User: The target is a DUF6916 domain-containing protein from Pseudonocardiales.

Target sequence: MSPLPERSDYKYSVGKAFTATRGKDTYQLRLVRISDVTGAIAKQRELSFMLIFDVGGASPMPDGIYTVRRFGVRTHALFMSGIGSPRSMQALMNRSV

Starting antibody Fv, with heavy (HC) and light (LC) chains each numbered sequentially: VH: QVQLLESGAVLARPGTSVKISCKASGFTLTHYRMHWVKQRPGQGLEWIGGNYAGGGSPMYDPKFQGRVTITADTSTSTVFMELSSLRSEDTAVYYCARARSATFDYWGQGTLVTVSS VL: DIQMTQSPSSLSASVGDRVTITCKASQDIKFIVSWYQQKPEKAPKSLIYYAILLSDGVPSRFSGSGSGTDYTLTISSLQPEDFATYYCLQRFSYLSTFGGGTKVEIK

Co-folded model of the target and the binder:
Amino acid sequence: MSPLPERSDYKYSVGKAFTATRGKDTYQLRLVRISDVTGAIAKQRELSFMLIFDVGGASPMPDGIYTVRRFGVRTHALFMSGIGSPRSMQALMNRSV
Amino acid sequence: QVQLLESGAVLARPGTSVKISCKASGFTLTHYRMHWVKQRPGQGLEWIGGNYAGGGSPMYDPKFQGRVTITADTSTSTVFMELSSLRSEDTAVYYCARARSATFDYWGQGTLVTVSS
Amino acid sequence: DIQMTQSPSSLSASVGDRVTITCKASQDIKFIVSWYQQKPEKAPKSLIYYAILLSDGVPSRFSGSGSGTDYTLTISSLQPEDFATYYCLQRFSYLSTFGGGTKVEIK
């Protein structure tokens, strides 16, 4: 049983490298920040957060579910989507559900 | 201000091709995937495909059976969709849309393509 | 393919009513669902993304909820400008799929 992602899983890894894999595709990531969620009802905002990553390399990273790994950090499957740069991806952690 | 301006309506014959354009302003086109959505008269929305405007591998719904090509000209900030081997069921409005945060946050005004014998 | 079954296909309602529209996915889509409003002869407009987040400029009477396969758009107090057709969209899969639409009409 894997627990749901928490802010504490990532808070000491801001600025650090992660690897995202999906099938044969591999991307190098850097966690840029952990941010609050806006635009939802209060309960959802309290239980949700976003991870913002920069993607290394030249290849664009498609939206989708990736296994995101870093030594010493619990591994999670995260849905990642682009936010206005080929090198910027976000993952919403919605713990309200 | 983000805007997507599509080319004008097209009247085409079955078996021919159409290429419609979507000119982007107010954002850097090469930072986004751009998608196309079909809507037949009186019907719902149907996704066609999308591509990263800065280059990459396009993704298409198999229902278009290799008849669709999505391209971009970054020097004019314009995305194109070409649909070949036109059939009567291709009569529809075609929307371009910008993808961000797993949603289509801005849409063009739509291009009516009419395919008639 | 992920199928999106939207219900009802149409409904009649009065100004001030609470309106609920549902989408059911054929598999878990992990809240990767967005909602759109479309008025006649107009392009769709983004309302909700990630199941729960309001798009910019969308009034707070709109809200989204759900998890797993079941997702809901709610309009807490229907206004005259809300009579339109509403669509859900999943983008969990690379093959994006719209729901069939819900036409909200004046009673």

Every structure and binding outcome here is computed, not measured.

The first round is HC R33->K + LC K30->M. HC R33 only grazes target P62, and LC K30 has no steady contact. Would binding suffer?

Advisor: No, predicted binding improves, and this becomes the incumbent. HC K33 makes no steady contact, while LC M30 packs against target I65. A nonpolar side chain plausibly suits that spot, though the two mutations share the credit.

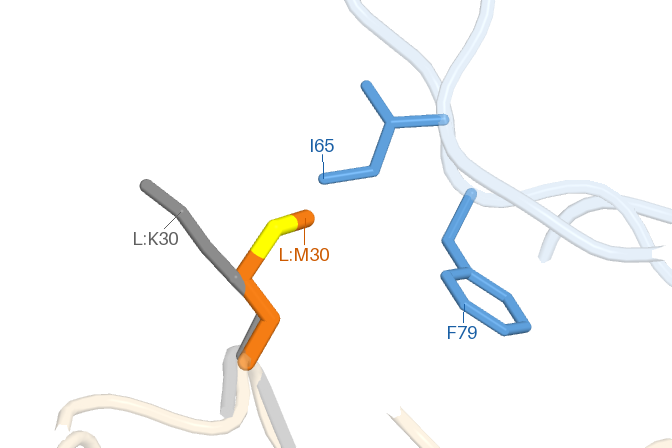
LC K30->M near target I65 and F79, with the old side chain gray, the new one orange and the target blue. These views use one predicted model apiece and draw its polar contacts as dashes; some don't hold up in repeat predictions, and the text doesn't count them.

User: Next is HC Y52->F + LC L53->K. The tyrosine rests on target P60, the leucine on target V37 and L92. Is binding left intact?

Advisor: No, predicted binding is badly impaired, with no reliable pose. A charge against two nonpolar residues may be responsible, but the lost hydroxyl could also matter.

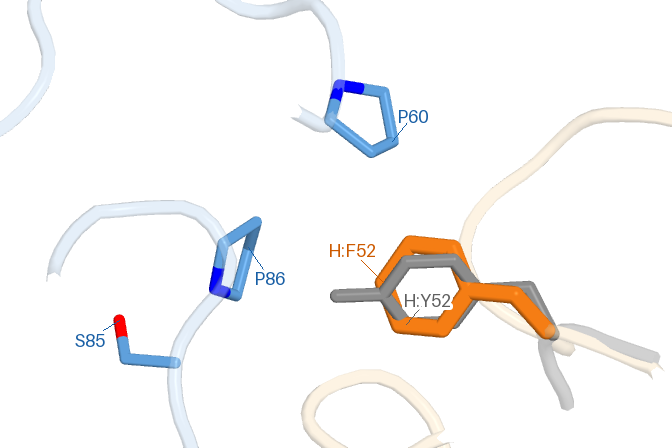
HC Y52->F, overlaid on the incumbent's pose, with target P60, S85 and P86.

User: HC R100 touches target I83 and hydrogen-bonds to its backbone. LC Y50 hydrogen-bonds to target Q90 and packs against Q90 and L92. Does HC R100->P + LC Y50->W hold on as well?

Advisor: No, it is predicted to hold far less well, and its placement is uncertain. Proline cannot donate a hydrogen bond, and tryptophan may be too bulky.

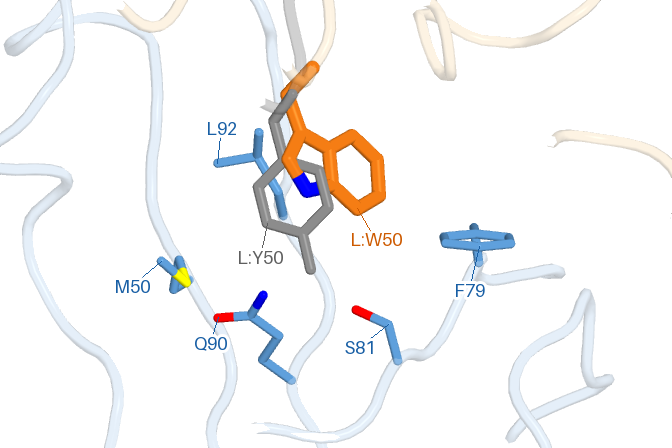
LC Y50->W with target M50, F79, S81, Q90 and L92.

User: HC G56 has no steady contact. Does HC G56->L compromise binding relative to the incumbent?

Advisor: Yes, the prediction is worse. The leucine reaches target P60 and P62, and LC Y50 gains a hydrogen bond to target S81. However, backbone bonds from HC A102 to target S81 and LC L54 to target G39 disappear, perhaps outweighing those gains.

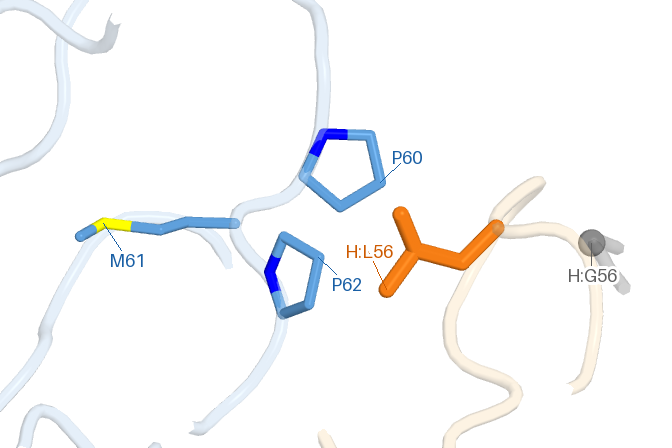
HC G56->L with target P60, M61 and P62.

User: HC Y52 lies against target P60, and LC F31 against target L92 and N94. Would HC Y52->H + LC F31->D strengthen binding?

Advisor: No, it is expected to weaken sharply, and no convincing pose emerges. Placing a carboxylate beside target L92 may be costly, though the smaller histidine could contribute.

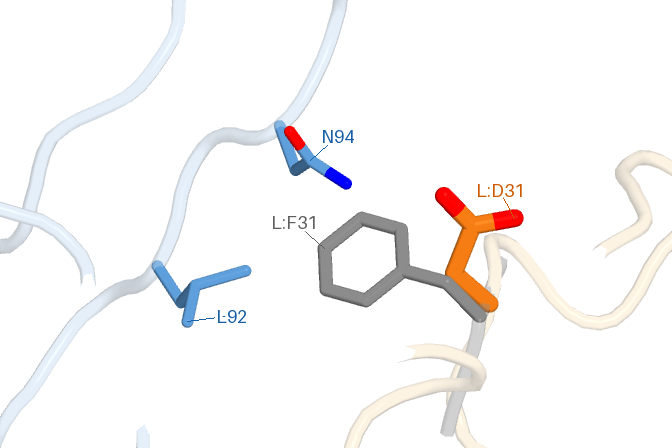
LC F31->D with target L92 and N94.

User: LC I52 contacts target Q44 and L92, while LC L95 has no steady partner. Would LC I52->F + LC L95->P mature affinity?

Advisor: No, predicted affinity erodes. The phenylalanine keeps those contacts and adds target N94, and the proline has none. LC L54 loses its packing on target G39, and LC G64 its backbone bond to target Q44, so the ring may displace its neighbors.

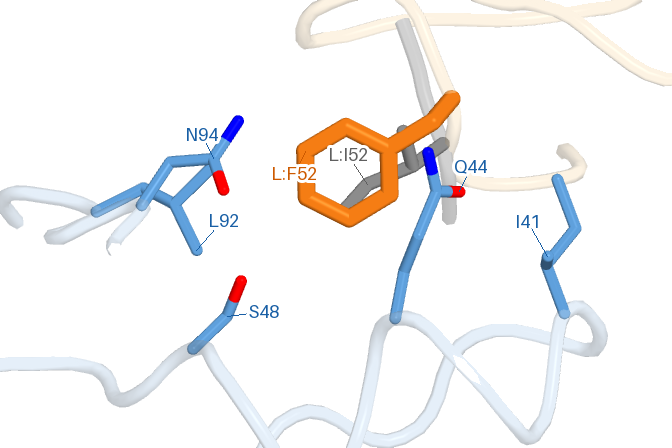
LC I52->F with target I41, Q44, S48, L92 and N94.

User: LC I32 packs against target F79. Would binding suffer with LC I32->T?

Advisor: Yes, severely in the prediction, which finds no dependable pose. Threonine is similarly branched but smaller and polar, suggesting that target F79 needs close nonpolar cover.

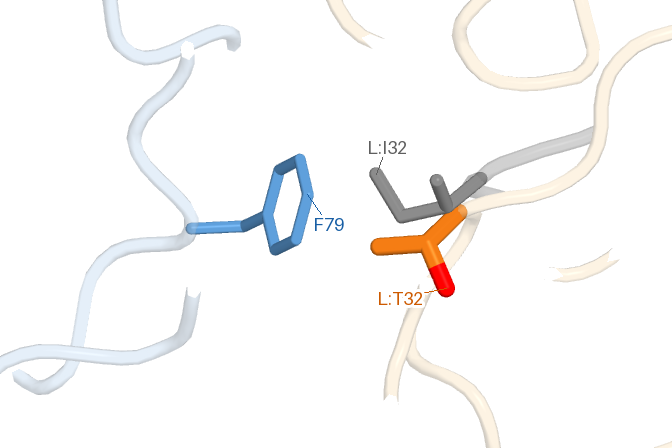
LC I32->T with target F79.

User: HC A102 hydrogen-bonds through its backbone to target S81. Does HC A102->E leave binding intact?

Advisor: No, modelled binding falls steeply, without a trustworthy pose. Glutamate probably crowds this spot and brings a negative charge near target D63.

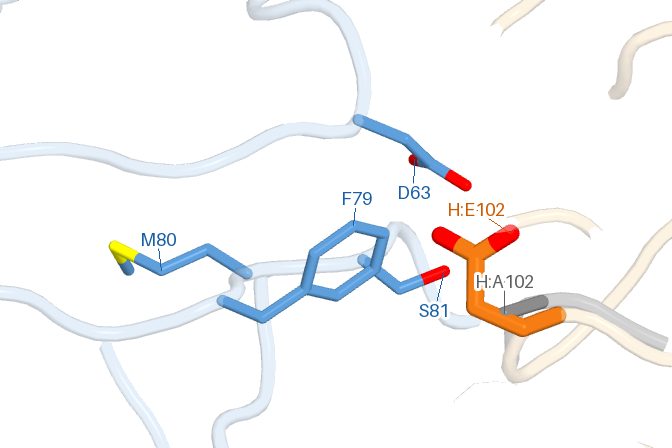
HC A102->E, overlaid on the incumbent's pose, with target D63, F79, M80 and S81.

User: HC G54 has no steady contact. Does the HC G54->P variant hold on as well?

Advisor: Yes, and the prediction is even better, making it the incumbent. The proline only brushes target P60, but HC K33 now forms a salt bridge with target D63, bonds to the M61 backbone and packs against P62. Some contacts go, including HC Y52 on target P60 and the LC L54 backbone bond to target G39. Proline may stiffen CDR-H2 in a shape that helps the lysine engage.

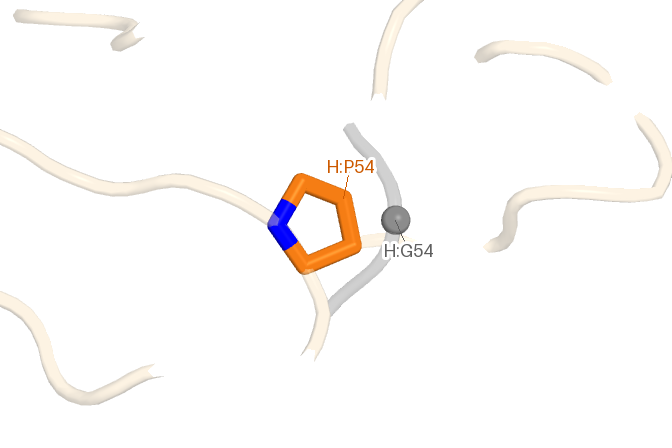
HC G54->P, with no target residue close enough to be drawn.

User: HC A102 and LC I32 both now touch target F79. Does HC A102->V + LC I32->M compromise binding?

Advisor: Yes, heavily by prediction, and the pose is unresolved. Both remain nonpolar, so size and shape probably matter around target F79.

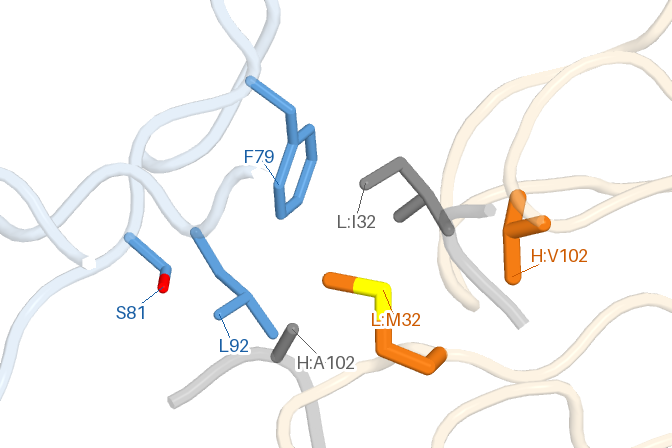
HC A102->V + LC I32->M with target F79, S81 and L92.

User: HC G56 now skims target P60, and LC F31 packs against target N94 and V97. Would HC G56->L + LC F31->N strengthen binding?

Advisor: Yes, predicted binding strengthens, and this is the new incumbent. The leucine covers target P60 and P62, and the asparagine hydrogen-bonds to target N94. LC Y50 gains packing on target F79 and a backbone bond to N94, while losing its bond to S81. The same leucine hurt earlier, so its value may depend on LC N31, HC P54 or both.

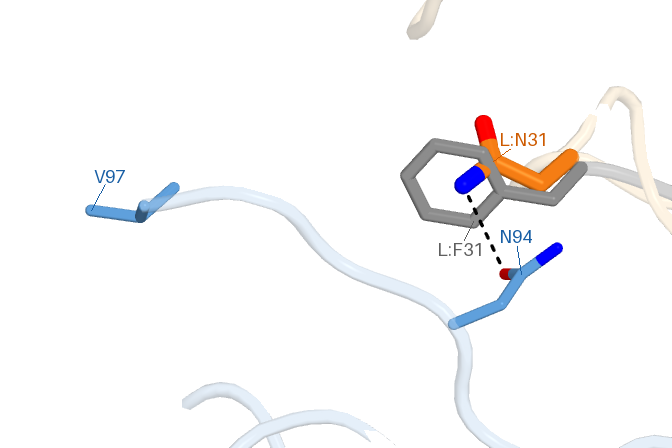
LC F31->N with target N94 and V97.

User: HC K33 engages target M61, P62 and D63, and HC L56 covers target P60 and P62. Would HC K33->R + HC L56->N mature affinity?

Advisor: No, computed affinity drops sharply, with no credible pose. Arginine was tolerated at the start but may not fit the current loop, and asparagine is a poor partner for proline rings.

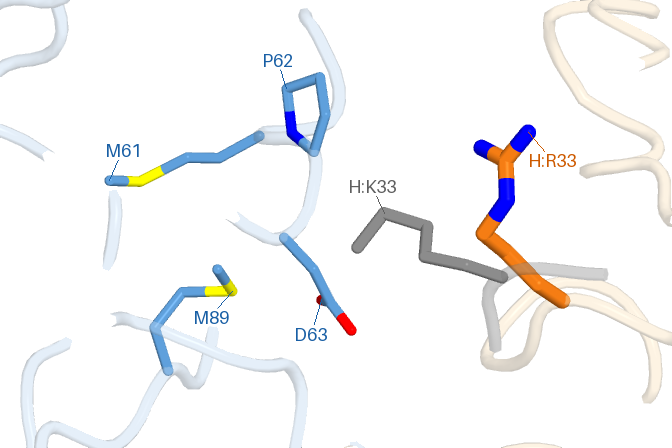
HC K33->R with target M61, P62, D63 and M89.

User: HC A99 grazes target D63. LC Y50 packs against target F79 and L92, with a backbone bond to N94. Would binding suffer with HC A99->K + LC Y50->L?

Advisor: Yes, the predicted loss is large. The new lysine forms a salt bridge with target D63, but HC N51 loses its hold there and HC K33 leaves target P62, suggesting crowding. The leucine keeps the packing but not the bond to target N94.

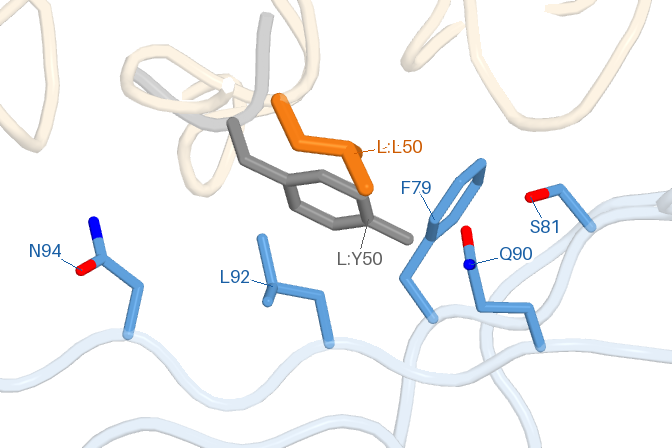
LC Y50->L with target F79, S81, Q90, L92 and N94.

User: Does HC L56->M + LC Y50->K leave binding intact? The leucine sits on target P60 and P62, and the tyrosine contacts target F79, L92 and N94.

Advisor: No, predicted binding is much poorer. Methionine preserves both proline contacts. Lysine touches target L92 and bonds to its backbone but loses F79 and N94, making it the likelier cause.

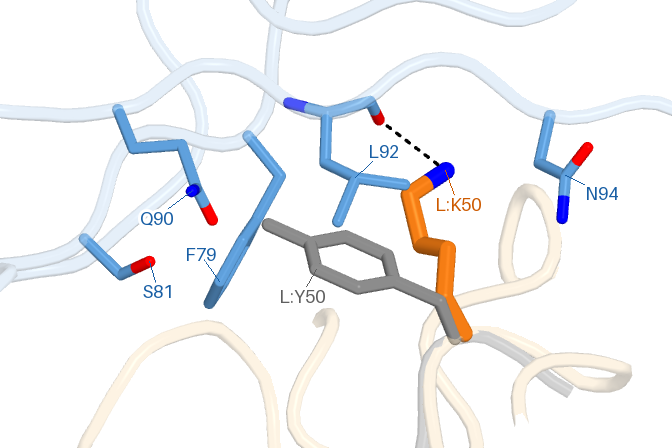
LC Y50->K with target F79, S81, Q90, L92 and N94.

User: HC N51 packs against target P62 and D63 and bonds to the D63 backbone, while LC Y50 spans target F79, L92 and N94. Does HC N51->D + LC Y50->P hold on as well?

Advisor: No, it holds far less well in the model, and the pose shifts. Aspartate keeps the hydrogen bond but probably repels target D63. Proline retains only the backbone bond to target N94, and HC S101 loses its bond to target G82.

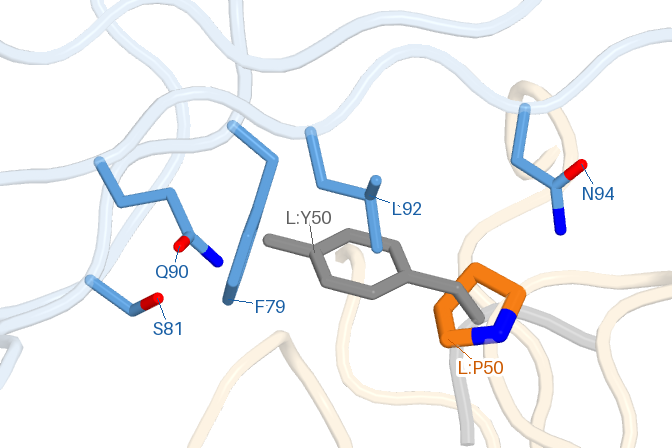
LC Y50->P with target F79, S81, Q90, L92 and N94.

User: HC L56 rests on target P60 and P62. HC S101 bonds backbone to backbone with target G82 and also hydrogen-bonds to Q90. Does HC L56->F + HC S101->G compromise binding?

Advisor: Yes, greatly, according to the prediction. Phenylalanine still covers both prolines, but glycine makes only glancing contacts. Losing the serine's two hydrogen bonds is the likelier explanation.

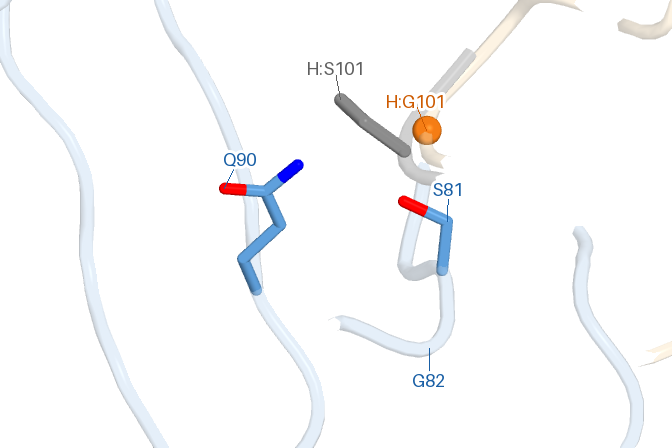
HC S101->G with target S81, G82 and Q90.

User: HC N51 contacts target P62 and D63, and HC G55 just brushes target P60. Would HC N51->E + HC G55->I strengthen binding?

Advisor: No, it is predicted to weaken greatly. Isoleucine packs against target P60, and glutamate keeps the backbone bond to target D63 but puts like charges together, probably at a cost. HC H31 also loses its bond to target G84.

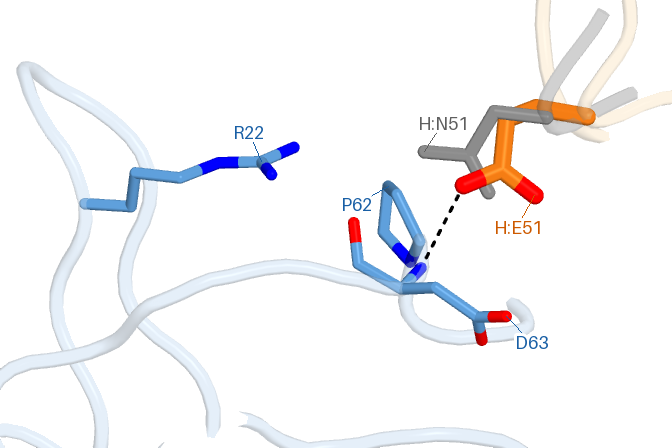
HC N51->E with target R22, P62 and D63.

User: Which design comes out best, and what does this target want?

Advisor: The best carries HC R33->K + HC G54->P + HC G56->L + LC K30->M + LC F31->N. It is predicted to bind far better than the start, with a confidently modelled interface.

Final sequence: VH: QVQLLESGAVLARPGTSVKISCKASGFTLTHYKMHWVKQRPGQGLEWIGGNYAPGLSPMYDPKFQGRVTITADTSTSTVFMELSSLRSEDTAVYYCARARSATFDYWGQGTLVTVSS VL: DIQMTQSPSSLSASVGDRVTITCKASQDIMNIVSWYQQKPEKAPKSLIYYAILLSDGVPSRFSGSGSGTDYTLTISSLQPEDFATYYCLQRFSYLSTFGGGTKVEIK

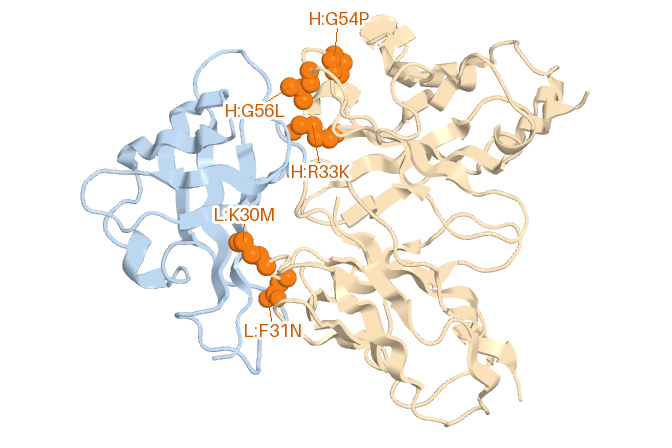
The final complex, with the target pale blue, the binder pale orange and the changed side chains as orange spheres.

The predictions favor nonpolar cover on the target's strands: LC I32 and LC Y50 on F79, LC Y50 and LC L53 on L92, and LC M30 and LC F92 on I65. Target N94 takes a hydrogen bond from the neutral amide of LC N31.

Around target D63, they favor positive HC K33 and LC R91 alongside neutral HC N51. HC P54 may set the neighboring loop, with nonpolar HC L56 covering target P60 and P62. HC H31, HC R100 and HC S101 supply hydrogen bonds to the backbone of target G82 to G84.

They disfavor acids near target D63, a polar residue at LC 32 and anything larger than alanine at HC 102. Every variant replacing LC Y50 or HC S101 also fares badly, although those mutations always come paired with another.